Biochemist: Which surface of the target, ribosome-binding factor A from the Parcubacteria group, does this nanobody cover?

The target sequence is: MSHHQEKLESLIMQLTAEFLERKSPPSQLVTVISCNLSSDSQTVNIGLSIFPESAGAQTLIEIQKLARRLRFELGEKIRSKKIPAVHFTLQTHPLIEEINEKR

The starting nanobody is: QVQLVESGGGLVQPGRSLRLSCAASGYNIRYLAMAWYRQAPGKQRELVASIFNRGFTLYADSVKGRFTISRDNGKNTVYLQMNSLKPEDTAVYYCNVANTNYWGQGTQVTVSS

Structural biologist: CDR1 lies along the target helix bearing M13, Q14, A17 and E21. CDR2 covers the following loop, the strand around L29 and T31, and a patch from H93 to I96. Numbering is sequential along each chain, with no antibody scheme. All structures and changes in binding here are computed predictions, not laboratory measurements.

Biochemist: What comes of Y to F at position 31 with Y to W at position 59?

Structural biologist: Binder Y31 rests against target A17, E18 and E21, while Y59 grazes target L95. The mutant is expected to bind about as well as its parent, the starting design, which stays. Both new rings keep the old contacts, suggesting that neither hydroxyl matters much.

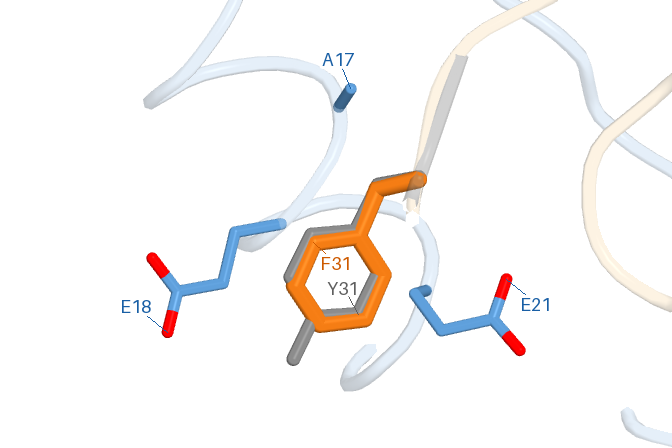
Y to F at position 31, with the old side chain gray, the new one orange, and target A17, E18 and E21 blue. Dashes in these pictures mark polar contacts in a single prediction; the discussion ignores those that don't recur across predictions.

Biochemist: And R to Q at position 54?

Structural biologist: R54 forms a salt bridge with target E21 and hydrogen bonds to S24 and the backbone of E21, P25 and Q28. A weaker binder is expected. Its pose is uncertain, but glutamine probably lacks the charge and reach to hold that network.

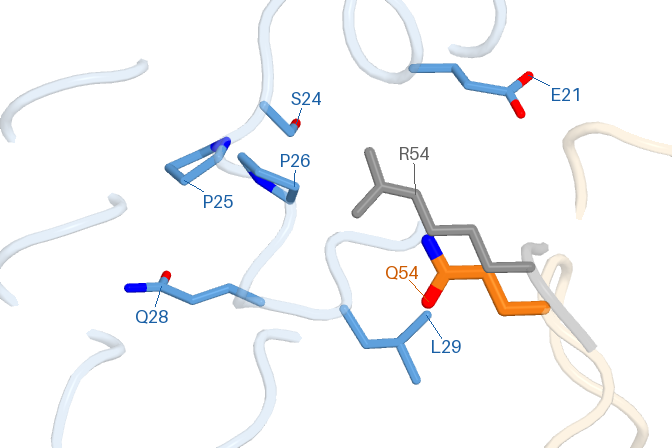
R to Q at position 54, near target E21, S24, P25 and Q28.

Biochemist: What about F to A at position 52 with Y to L at position 102?

Structural biologist: F52 sits against target L29, T31 and H93, whereas Y102 only skims target E6 and S10. This mutant is expected to be a far weaker binder and cannot be placed reliably. I suspect the loss of the central F52 ring, though neither mutation is isolated.

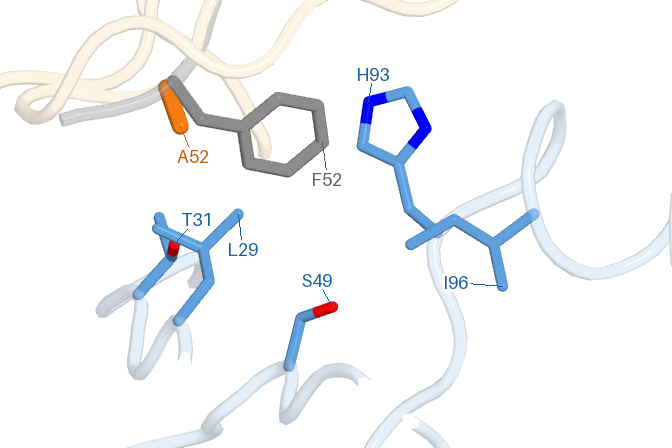
F to A at position 52, overlaid on the parent's pose beside target L29, T31 and H93.

Biochemist: Take Y to H at position 31, N to H at position 53 and R to K at position 54.

Structural biologist: Y31 and R54 both meet target E21, and N53 hydrogen bonds to target E21, T31 and the V30 backbone. Much weaker binding is expected, with no dependable pose. Lysine keeps the charge but may not reproduce arginine's hydrogen bonds, and either histidine could add to the loss.

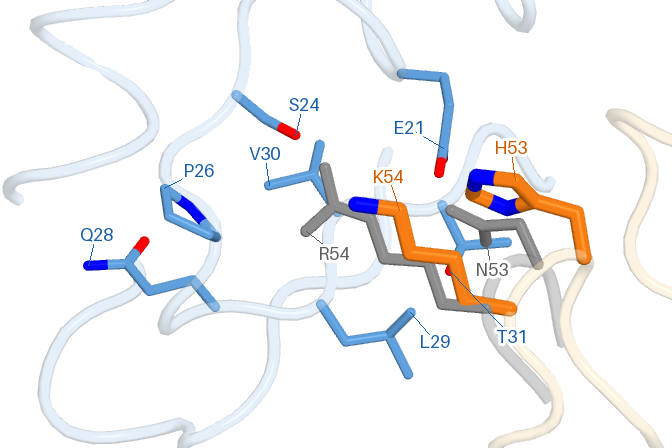
R to K at position 54 and N to H at position 53, overlaid on the parent's pose near target E21, V30 and T31.

Biochemist: How about Y to R at position 27, Y to W at position 31 and R to Y at position 54?

Structural biologist: Y27 touches target Q14, Y31 lies further along that helix, and R54 holds the target loop. We expect a far weaker binder. The new contacts are unresolved, but losing the salt bridge plausibly contributes.

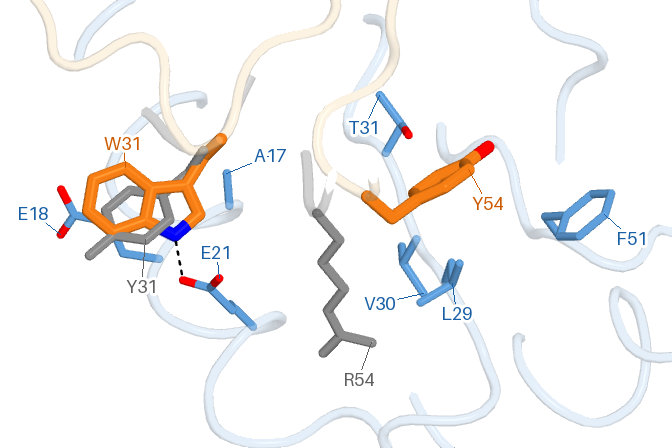
R to Y at position 54 and Y to W at position 31, with target A17, E18, E21 and L29.

Biochemist: What does L to F at position 58 do?

Structural biologist: L58 nestles against target L95 and I96. This single mutation is expected to make a much weaker binder. No trustworthy pose emerges, but since both side chains are hydrophobic, the patch probably selects for size and shape.

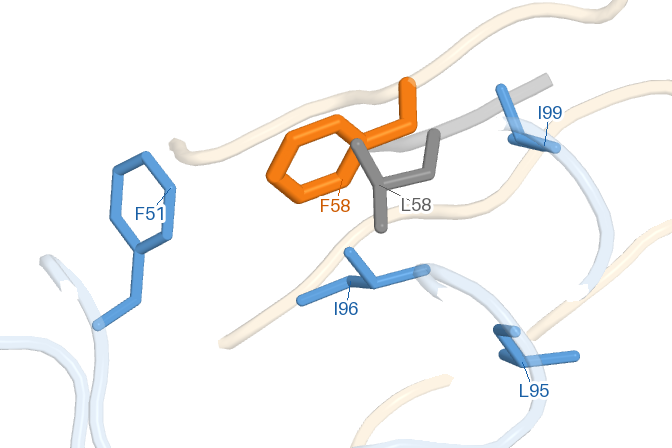
L to F at position 58, beside target F51, L95, I96 and I99.

Biochemist: And G to Y at position 26 with F to H at position 52?

Structural biologist: G26 brushes target Q14, and F52 spans target L29, T31 and H93. Binding is expected to be far weaker, and the placement is unclear. Histidine may be too polar there, or replacing glycine may strain CDR1.

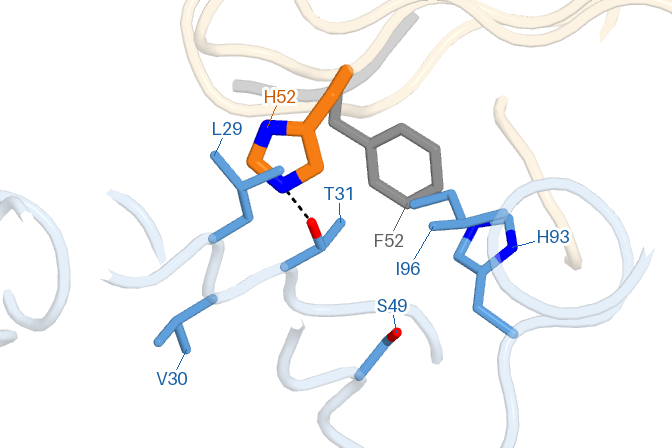
F to H at position 52, among target L29, T31 and H93.

Biochemist: What of S to N at position 50 with Y to T at position 102?

Structural biologist: S50 hydrogen bonds to target H93, while Y102 lies at the fringe by target E6 and S10. The pair is expected to give a much weaker binder. Without a reliable structure, I can only suggest that asparagine crowds H93 or that this parent needs its Y102.

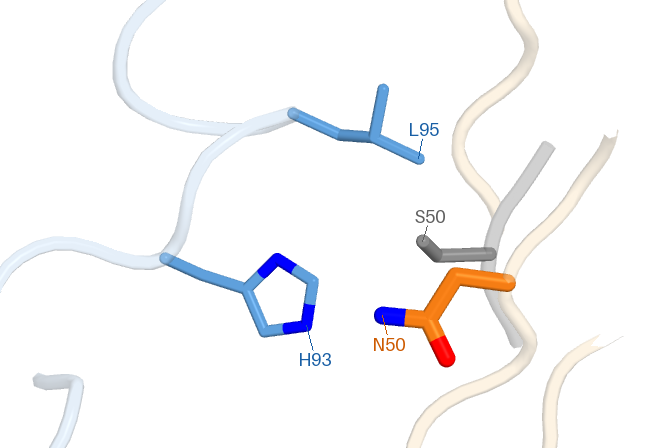
S to N at position 50, beside target H93 and L95.

Biochemist: Consider N to F at position 28 with A to K at position 98.

Structural biologist: Both original residues make glancing contacts, N28 with target Q14 and A98 with target I33. A far weaker binder is expected. The mutant has no settled pose, and those slight contacts don't explain the loss.

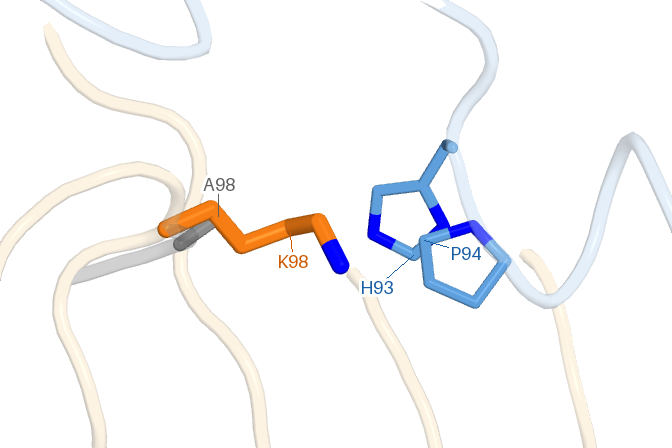
A to K at position 98, overlaid on the parent's pose near target H93 and P94.

Biochemist: And Y to H at position 27 with A to I at position 98?

Structural biologist: Y27 leans on target Q14, and A98 just reaches target I33. This too is expected to be a much weaker binder, of uncertain geometry. Position 98 may have little room, although both of its replacements come with another mutation.

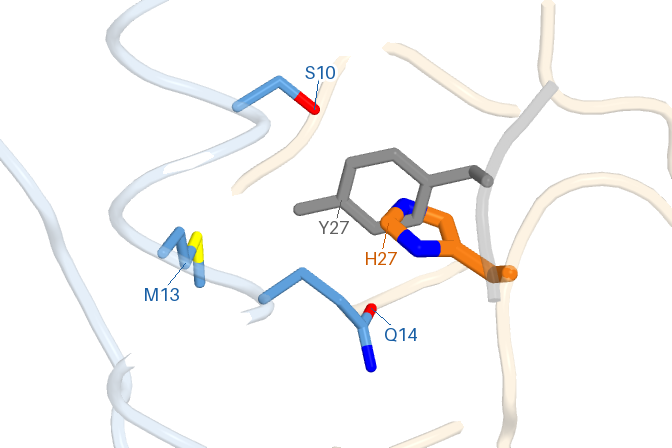
Y to H at position 27, near target S10, M13 and Q14.

Biochemist: What happens with L to Y at position 32 and R to F at position 54?

Structural biologist: L32 covers target M13 and A17, and R54 pairs with target E21. Expected binding is far weaker, and no new contacts can be assigned. Phenylalanine cannot supply arginine's polar bonds, and tyrosine may crowd the helix.

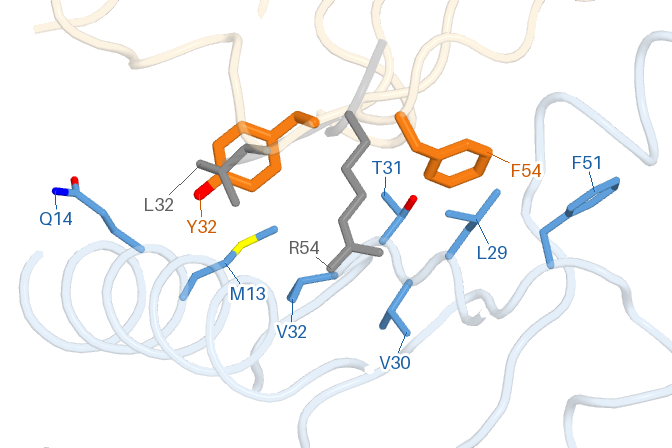
R to F at position 54 and L to Y at position 32, with target M13, Q14, L29 and T31.

Biochemist: How about N to Q at position 53, R to S at position 54 and F to V at position 56?

Structural biologist: N53 bonds to the target strand, R54 to the adjoining loop, and F56 lies against target L29 and F51. The mutant is expected to be a far weaker binder. It has no convincing pose, perhaps because CDR2's polar and hydrophobic contacts are disturbed together.

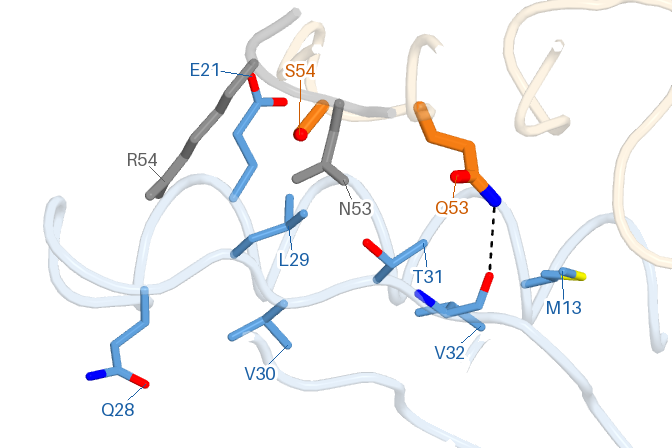
R to S at position 54 and N to Q at position 53, near target E21, Q28, V30 and T31.

Biochemist: Take Y to L at position 27, S to T at position 50 and Y to W at position 59.

Structural biologist: Y27 meets target Q14, S50 bonds to target H93, and Y59 grazes target L95. This mutant is expected to be a stronger binder and becomes the parent. L27 reaches target M13 as well as Q14, T50 rests against H93 without the hydrogen bond, and W59 stays peripheral. Binder V97 and Y102 also close on M13, while R54 loses its bonds to target S24 and the E21 backbone. Better burial of the methionine may explain the gain, but no single mutation can be credited.

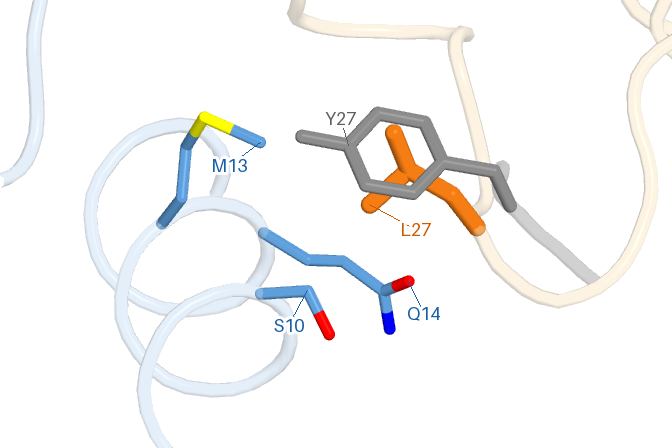
Y to L at position 27, near target S10, M13 and Q14.

Biochemist: What does N to R at position 101 do?

Structural biologist: N101 has no lasting contact with the target. With arginine, a stronger binder is expected, and the mutation is carried forward. R101 touches target M1 and forms a salt bridge with target E9, so its length and charge probably recruit an acid that asparagine leaves unused.

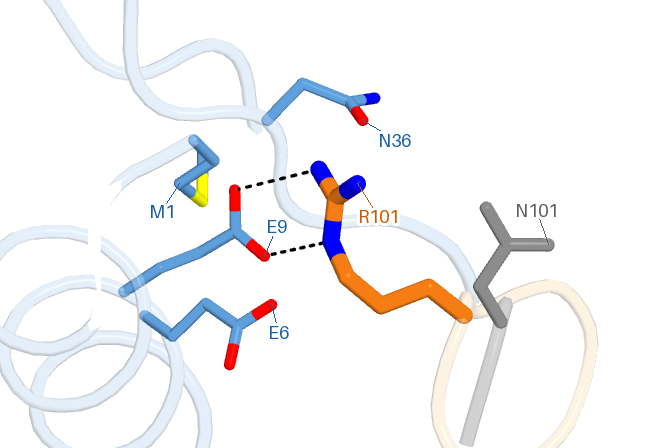
N to R at position 101, with target M1, E6, E9 and N36.

Biochemist: And N to H at position 53, N to L at position 99 and R to N at position 101?

Structural biologist: N53 bonds to target E21, V30 and T31, N99 skims target I33, S34 and P94, and R101 pairs with target E9. The result is expected to be a weaker binder, so the parent stays. L99 settles against I33 and P94, but the E9 salt bridge disappears. H53 touches target L29 and T31 and keeps the E21 bond, yet loses the hydrogen bonds to the strand. The polar losses probably outweigh the added packing.

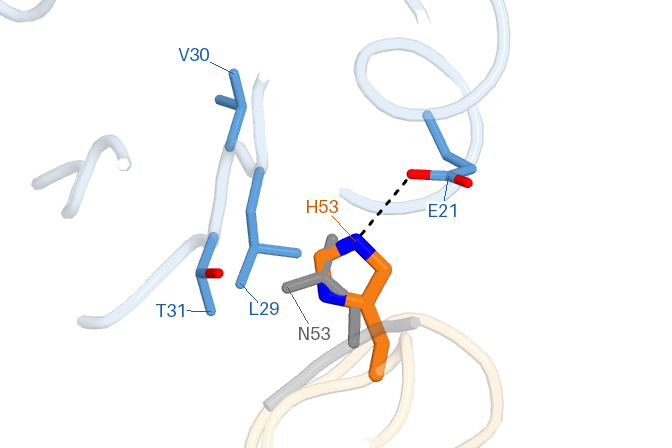
N to H at position 53, beside target E21, L29, V30 and T31.

Biochemist: What about Y to F at position 31 with Y to S at position 102?

Structural biologist: Y31 lies on target A17, E18 and E21. In this parent, Y102 hydrogen bonds to target E9 and contacts S10 and M13. We expect a stronger binder, and both mutations are kept. F31 preserves its helix contacts, while S102 makes no steady contact. Binder A98 now meets target I33, and binder N99 touches target S34 and bonds to N36, though N53 loses its bond to target E21. A smaller residue at 102 may let CDR3 settle onto the strand. That is tentative, since leucine and threonine there appear in mutants predicted to be far weaker, with different companion mutations and another parent.

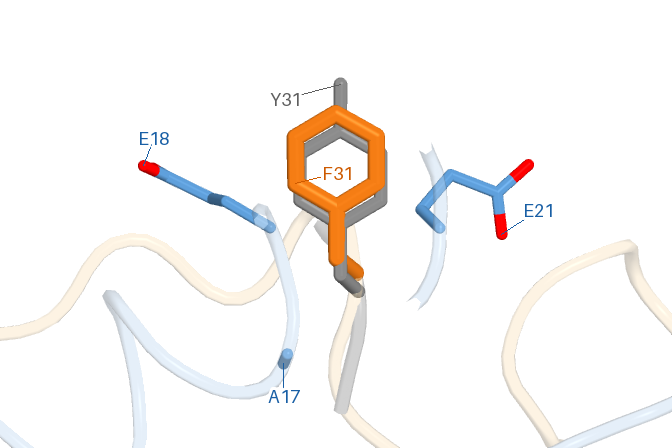
Y to F at position 31, against target A17, E18 and E21.

Biochemist: Which design comes out best overall?

Structural biologist: That one, which is expected to be a far stronger binder than the start, with a confidently modelled interface. It carries L27, F31, T50, W59, R101 and S102.

Its sequence is: QVQLVESGGGLVQPGRSLRLSCAASGLNIRFLAMAWYRQAPGKQRELVATIFNRGFTLWADSVKGRFTISRDNGKNTVYLQMNSLKPEDTAVYYCNVANTRSWGQGTQVTVSS

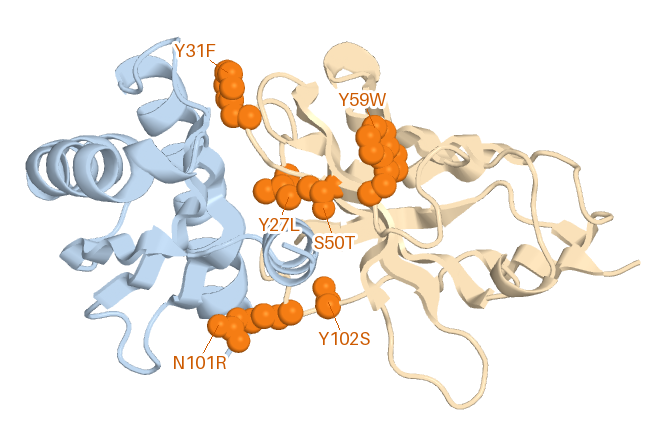
The final complex, with the target pale blue, the binder pale orange and side chains that differ from the start as orange spheres.

Biochemist: So what does this target want from a binder?

Structural biologist: The predictions favor keeping the CDR2 core. That means arginine at 54 for target E21 and the loop backbone, asparagine at 53 for the strand, phenylalanines at 52 and 56 around target L29, and leucine at 58 against target L95 and I96. A small hydroxyl-bearing residue at 50 suits target H93.

Along the helix, they favor leucines at 27 and 32 around target M13, phenylalanine or tyrosine at 31, and arginine at 101 for target E9. They argue against replacing R54 or putting phenylalanine at 58. Less certainly, because the evidence comes from combined mutations, they also disfavor a small or polar residue at 52 and larger side chains at 53 and 98.